The target is a GntR-family transcriptional regulator from Anaerococcus.

Target sequence: MFLEIDFKSDLPIYEQIRRGIIIGLANGQINPGDKLPSVREMAENIGINLHTVNKAYKLLEADGVLTMDRRYGSLISEEKNAMKDFDADKISGELDYLLAICKLKGLKKEDFINHINKKWENKND

Starting nanobody sequence: QLQLVESGGGLVQAGGSMRLSCAASRNIINALIGWHRQAPGKQRELVAKILRSIDDYADSVKGRFTISRDNTKNTVYLQMNSLKVEDTAVYYCAALVSILGPLYWGQGTQVTVSS

Structure prediction before any mutation:
Amino acid sequence: MFLEIDFKSDLPIYEQIRRGIIIGLANGQINPGDKLPSVREMAENIGINLHTVNKAYKLLEADGVLTMDRRYGSLISEEKNAMKDFDADKISGELDYLLAICKLKGLKKEDFINHINKKWENKND
Amino acid sequence: QLQLVESGGGLVQAGGSMRLSCAASRNIINALIGWHRQAPGKQRELVAKILRSIDDYADSVKGRFTISRDNTKNTVYLQMNSLKVEDTAVYYCAALVSILGPLYWGQGTQVTVSS
Repeated sequence: MFLEIDFKSDLPIYEQIRRGIIIGLANGQINPGDKLPSVREMAENIGINLHTVNKAYKLLEADGVLTMDRRYGSLISEEKNAMKDFDADKISGELDYLLAICKLKGLKKEDFINHINKKWENKND
Repeated sequence: QLQLVESGGGLVQAGGSMRLSCAASRNIINALIGWHRQAPGKQRELVAKILRSIDDYADSVKGRFTISRDNTKNTVYLQMNSLKVEDTAVYYCAALVSILGPLYWGQGTQVTVSS
């Protein structure tokens, strides 16, 4: 899976791009040292405005996932640097919300843990 | 290496309809496919795109053009209805199979709309 963009989603396109690259790095579809297309080239390839791509790239740089270099372009960072400053309280908050949804839909704890195990292992394909 | 071959272009009267086809040399189910056009003396513009089942259109063709795909044939279609003289252009199919690129292009097919 390289690119999952839903142009009609209520999730902003820049956030979809950001998440797609983070997931790709985490599951080995994108590797440290890979070069992303320039902001202009990416905007043309996807058919979206330059501002949307630039915002995604700036967020990825702040995440430690991307390094923007004038000479060599936009390079994927080493995995050890990615997300190192990400707020751990934010992870806990997202998990609380997800667990609440799962409980209200009737998902049992065991089923949830089984899904996590599958997702953790299968992302490596 | 991905190869794209457009077909279905030709001459059509204003108000008429035409369907373009873009045949891919391999599976494009996860690719972003776009139809672009270039009128004489103008820059190439994106008119329609599709990723899986999500389509999007340029304002100039919205409501008149429909992009669709047949994954069993590795083919993407552009149905063009209510054609106008200003739709006259060479139409190109393009595919993005990786966010890292490159963008793959077909050779184009001429569409000419006469009054």

All structures and binding outcomes here are computed predictions, and none has been checked by experiment.

## Mutant 1: Leu96Ser

Does Leu96Ser, in the binder's CDR3, sacrifice predicted binding strength?

Prediction: Yes, a great deal, and the starting design remains the incumbent. Leu96 rests against target Asn45, whereas the serine mutant has no reliable bound arrangement. Serine is probably too small to cover the same surface.

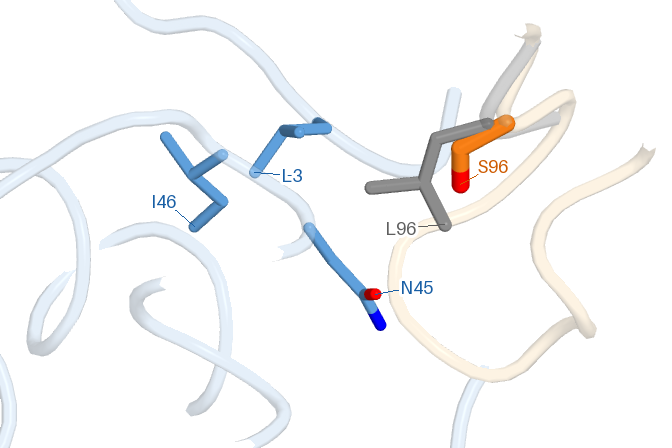
Leu96Ser, with the old side chain gray, the new one orange, and target Leu3, Asn45 and Ile46 blue. Here and below, any dashes link polar atoms that lie close in one sampled model; the discussion ignores those that don't recur across predictions.

## Mutant 2: Ile54Ser

In the computational model, does Ile54Ser in CDR2 tighten or loosen the complex?

Prediction: It tightens the complex, and this mutant becomes the incumbent. Ile54 lies against target Asp6, Phe7 and Lys8. Serine stays against Asp6 and hydrogen-bonds to it and to the Phe7 backbone. A small hydroxyl seems to suit this polar stretch of loop better than a branched hydrocarbon.

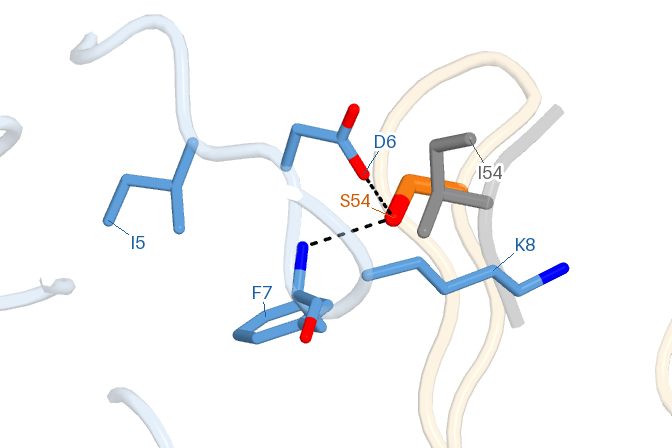
Ile54Ser beside target Asp6, Phe7 and Lys8.

## Mutant 3: Leu51Pro and Asp55Ser

Do Leu51Pro and Asp55Ser, both in CDR2, bring a gain in predicted affinity?

Prediction: No, they reduce it sharply. In the incumbent, Leu51 touches target Ile5 and Asp55 forms a salt bridge with target Lys8. The mutant cannot be placed with confidence. Proline may distort the loop and serine lacks the pairing charge, but their effects cannot be separated here.

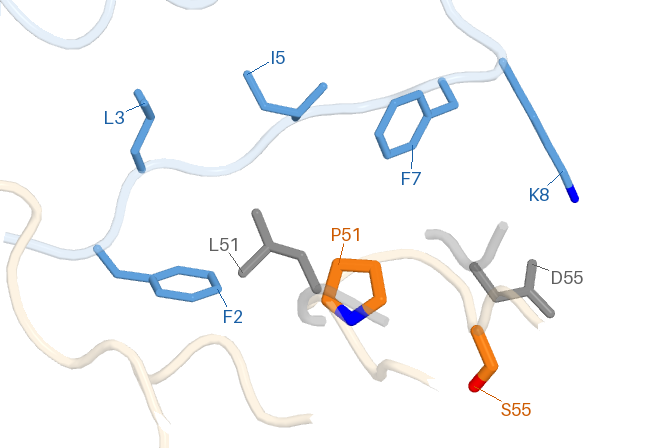
Leu51Pro and Asp55Ser with target Ile5, Phe7 and Lys8.

## Mutant 4: Leu103Ser

Does Leu103Ser in CDR3 sacrifice modelled binding strength?

Prediction: Yes, much of it. Leu103 only grazes target Asn45, yet no dependable complex emerges with serine. So faint a contact does not explain the loss, although the leucine might help hold CDR3 in shape.

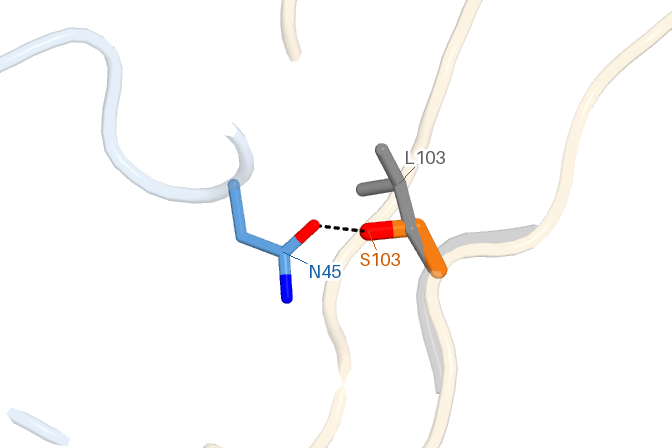
Leu103Ser next to target Asn45.

## Mutant 5: Lys49Glu

Does Lys49Glu in CDR2 tighten or loosen the modelled complex?

Prediction: It loosens it severely. Lys49 lies along target Phe7 and hydrogen-bonds to the backbone of target Gly47. With glutamate, the binder's placement is uncertain. The shorter, negative side chain cannot donate a hydrogen bond to a backbone carbonyl and may be repelled by it.

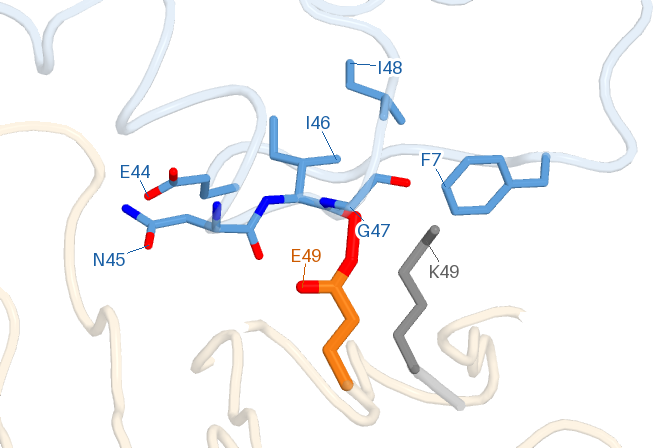
Lys49Glu with target Phe7, Glu44 and Gly47.

## Mutant 6: Leu96His

Is Leu96His in CDR3 a gain-of-affinity change in the model?

Prediction: No, affinity falls steeply. Leucine's contact with target Asn45 gives way to a poorly defined complex. Since both small serine and bulkier histidine fare badly, the position probably needs leucine's shape or nonpolar character.

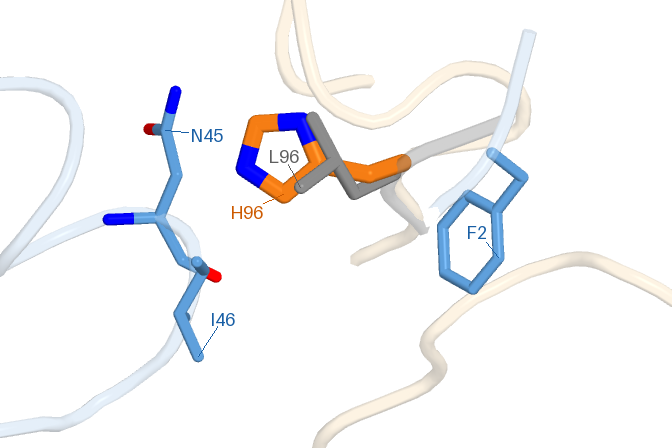
Leu96His near target Phe2, Asn45 and Ile46.

## Mutant 7: Leu103Arg

Does Leu103Arg in CDR3 give up predicted binding strength?

Prediction: Yes, by a wide margin. Arginine replaces a light touch on target Asn45 and leaves no trustworthy binding geometry. The contacts again offer little explanation, but the serine and arginine results together suggest a need for a hydrophobic residue.

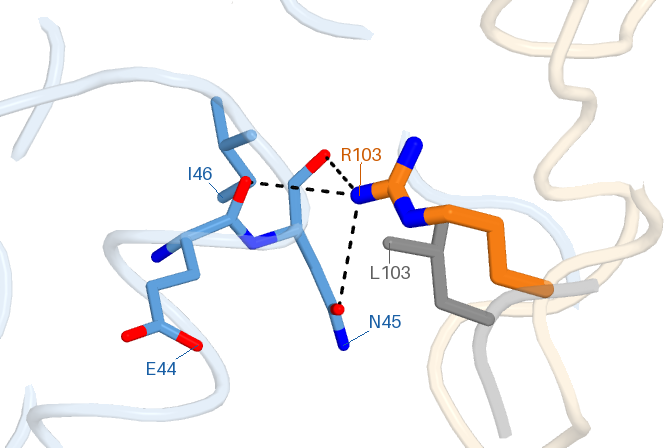
Leu103Arg beside target Glu44, Asn45 and Ile46.

## Mutant 8: Ser54Arg

In the model, does Ser54Arg in CDR2 tighten or loosen the complex?

Prediction: It loosens it greatly. Arginine forms a salt bridge with target Asp6, but serine's hydrogen bond to the backbone of target Phe7 is gone. A new charge pair apparently cannot make up for the close fit of a small residue.

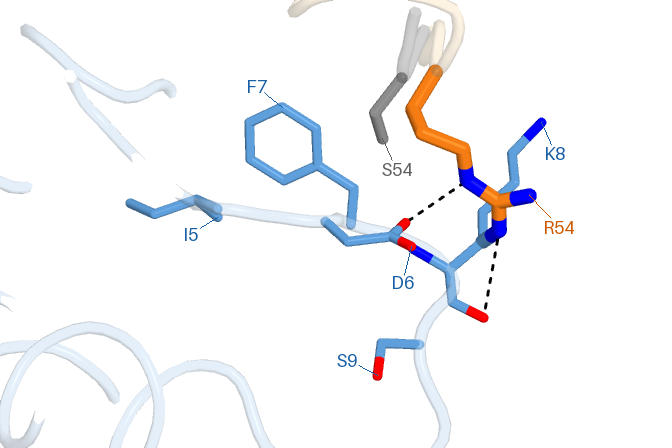
Ser54Arg with target Asp6, Phe7 and Lys8.

## Mutant 9: Asp56Phe

Is Asp56Phe in CDR2 expected to be a gain-of-affinity change?

Prediction: No, it reduces affinity heavily. Asp56 sits against target Phe7, so an aromatic partner might look attractive, yet the mutant finds no convincing bound position. The ring may be too bulky, or the aspartate may support the shape of CDR2.

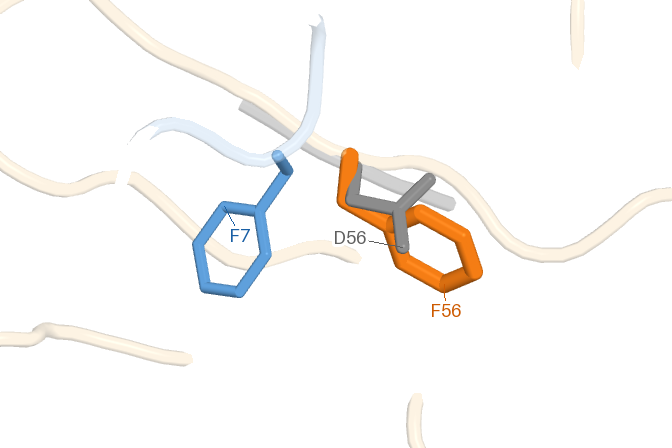
Asp56Phe next to target Phe7.

## Mutant 10: Ser54Tyr

Does Ser54Tyr in CDR2 sacrifice computed binding strength?

Prediction: Yes, the loss is large. Serine hydrogen-bonds to target Asp6 and the Phe7 backbone, while the tyrosine mutant has no reliable contacts to compare. Tyrosine also carries a hydroxyl, but its ring probably holds that group too far out and crowds the target loop.

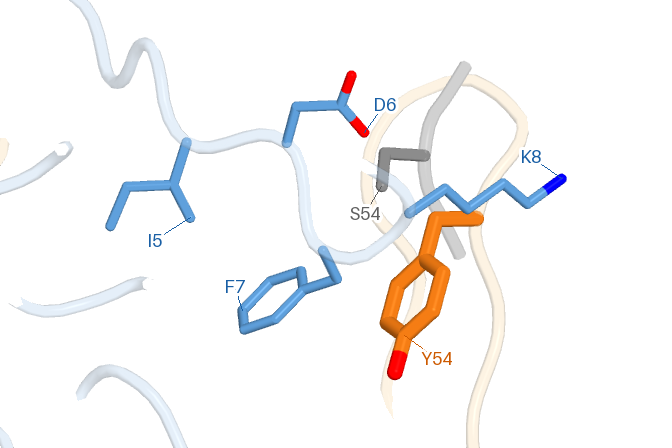
Ser54Tyr alongside target Ile5 through Lys8.

## Mutant 11: Leu51Ser

Does Leu51Ser in CDR2 tighten or loosen the computed complex?

Prediction: It tightens it, and joins Ile54Ser in the incumbent. Where leucine leans on target Ile5, serine hydrogen-bonds to that residue's backbone and to target Glu4. Binder Arg52 and Ser53 also gain hydrogen bonds to Glu4, although Arg52 loses its salt bridge there and binder Ser54 loses its bond to target Asp6. The smaller residue seems to let CDR2 settle into a broader polar network.

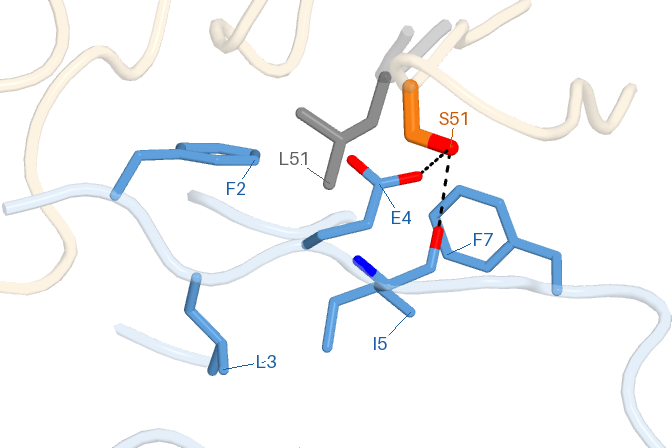
Leu51Ser with target Glu4, Ile5 and Phe7.

## Mutant 12: Lys49Met

Is Lys49Met in CDR2 a gain-of-affinity change in the model?

Prediction: No, it reduces affinity. Methionine keeps the contact with target Phe7 and meets target Ile46, but cannot make lysine's hydrogen bond to the Gly47 backbone. Binder Ile99 also loses its backbone bond with target Met1. Nonpolar contact appears to replace only part of what lysine provides.

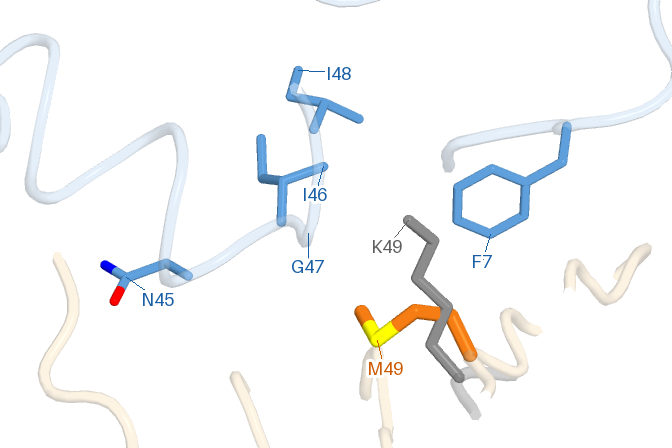
Lys49Met near target Phe7, Ile46 and Gly47.

## Mutant 13: Leu32Val and Lys49Phe

Do Leu32Val in CDR1 and Lys49Phe in CDR2 sacrifice predicted binding strength?

Prediction: Yes, a large amount. Leu32 nestles against target Phe2, Phe7 and Ile46, and Lys49 bonds to the backbone of target Gly47. The mutant's interface is too uncertain to read. Valine may underfill the hydrophobic patch and phenylalanine's ring cannot supply the bond, but neither change can be blamed alone.

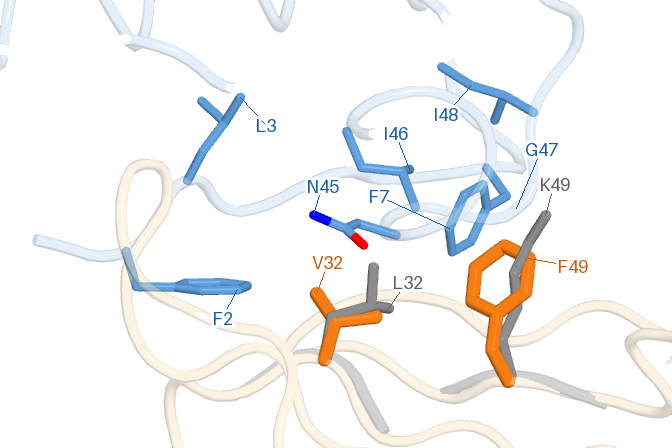
Leu32Val and Lys49Phe with target Phe2, Phe7, Ile46 and Gly47.

## Mutant 14: Ile99Met

In the model, does Ile99Met in CDR3 tighten or loosen the complex?

Prediction: Neither; it fares about the same, so the incumbent keeps Ile99. Isoleucine contacts target Met1, Leu3 and Met42. Methionine retains Leu3 and Met42 and reaches target Ile21, but gives up Met1, backbone hydrogen bond included. Binder Leu100 meanwhile picks up target Ile30. The gains and losses seem to cancel at a site that accepts either hydrophobic residue.

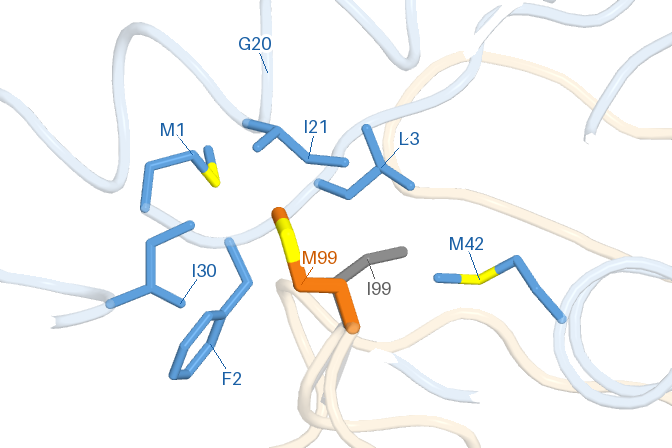
Ile99Met among target Met1, Leu3, Ile21 and Met42.

## Mutant 15: Ser54Val

Does Ser54Val in CDR2 bring a gain in computed affinity?

Prediction: No, affinity drops sharply. In this incumbent, Ser54 hydrogen-bonds to the target backbone at Ile5 and Phe7. Valine merely touches target Asp6, and binder Ser51 and Arg52 lose hydrogen bonds to target Glu4. A branched side chain with no hydroxyl seems to unsettle the neighbouring network too.

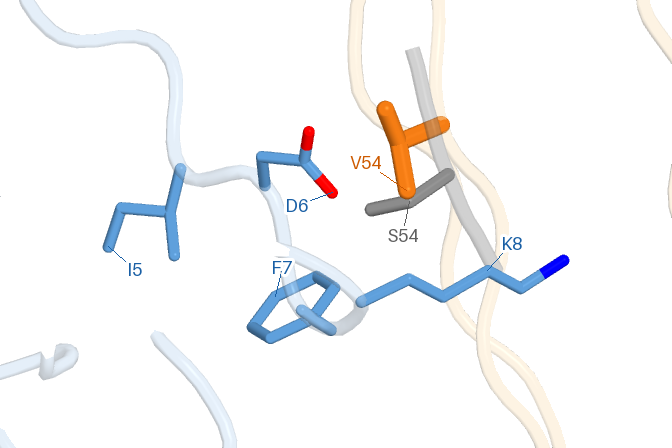
Ser54Val beside target Ile5, Asp6 and Phe7.

## Mutant 16: Asn30Ile and Leu100Arg

Do Asn30Ile in CDR1 and Leu100Arg in CDR3 sacrifice modelled binding strength?

Prediction: Yes, heavily. Asn30 meets target Phe2, and Leu100 lies on a target strand at Asp34 and Leu36. The mutant yields no credible complex. Arginine may be a poor partner for Leu36 despite the nearby aspartate, but its effect is not separable from that of Asn30Ile.

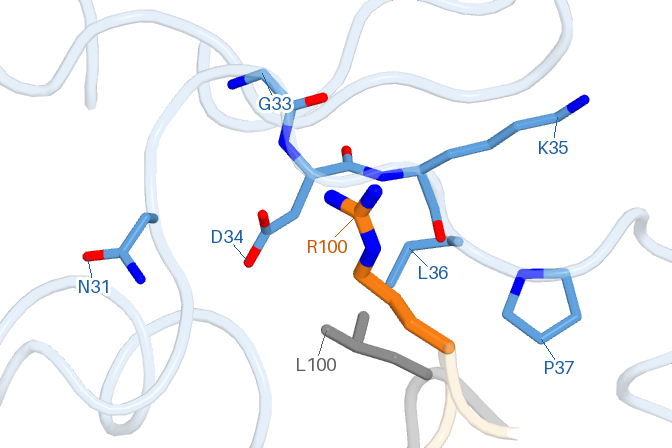
Leu100Arg with target Asp34, Lys35 and Leu36.

## Mutant 17: Ala31Val and Gly101Asp

Do Ala31Val in CDR1 and Gly101Asp in CDR3 tighten or loosen the modelled complex?

Prediction: They tighten it, and both enter the incumbent. Valine, like alanine, only brushes target Phe2. Aspartate skims target Asn45, whereas glycine has no steady partner. Elsewhere, binder Ser98, Ile99 and Leu100 gain contacts with target Met1, Ile21 and Ile30, respectively. The benefit may come indirectly from better seating of CDR3, and cannot be assigned to either change.

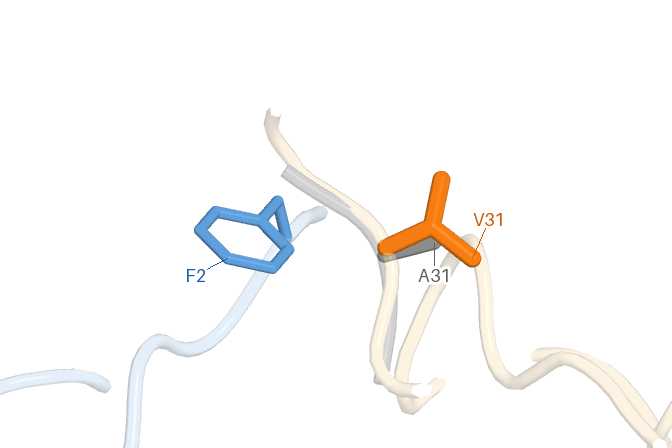
Ala31Val next to target Phe2.

## Mutant 18: Lys49Ile

Is Lys49Ile in CDR2 expected to be a gain-of-affinity change?

Prediction: No, it lowers affinity, and Lys49 stays. Like methionine, isoleucine contacts target Phe7 and Ile46 but lacks the hydrogen bond to the Gly47 backbone. The parallel suggests that lysine's amino group matters.

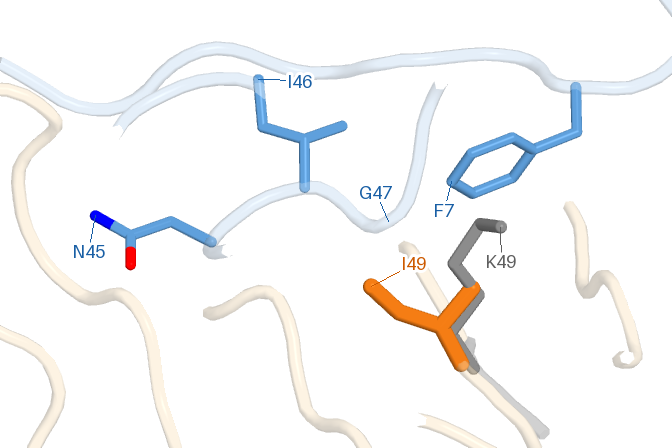
Lys49Ile near target Phe7, Ile46 and Gly47.

## What does this target want from a binder?

The best design carries Ala31Val, Leu51Ser, Ile54Ser and Gly101Asp, and its predicted binding is far better than that of the start, with a confidently modelled interface.

Final sequence: QLQLVESGGGLVQAGGSMRLSCAASRNIINVLIGWHRQAPGKQRELVAKISRSSDDYADSVKGRFTISRDNTKNTVYLQMNSLKVEDTAVYYCAALVSILDPLYWGQGTQVTVSS

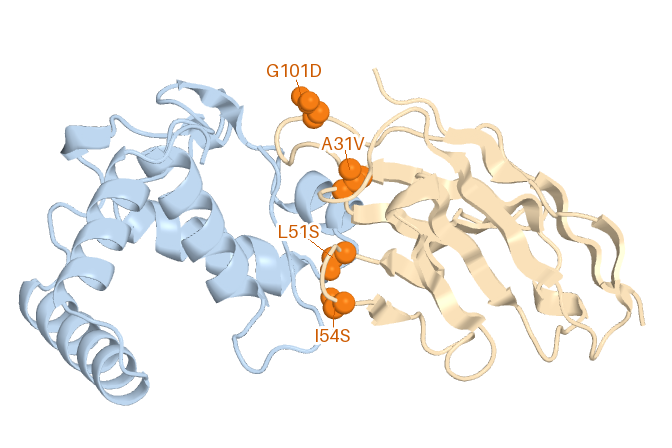
The whole final complex, with the target pale blue, the binder pale orange, and side chains that differ from the start as orange spheres.

Along the target loop from Glu4 to Lys8, the predictions favor a polar CDR2. Serines at binder positions 51, 53 and 54 supply hydrogen bonds, and Asp55 pairs with target Lys8. They also favor lysine at binder position 49, which both touches target Phe7 and bonds to the Gly47 backbone.

Hydrophobic side chains carry much of the remaining interface. Binder Leu32 meets target Phe7 and Ile46, binder Leu96 and Leu103 cover target Asn45, and binder Leu100 rests on target Ile30 and Leu36. Binder position 99 takes isoleucine or methionine against target Leu3, Ile21 and Met42. The binder's Val31 and Asp101 are supported only as a pair.

In the binder, the predictions argue against bulky or branched residues at 54, polar ones at 96 or 103, phenylalanine at 56, and nonpolar or especially acidic replacements for Lys49.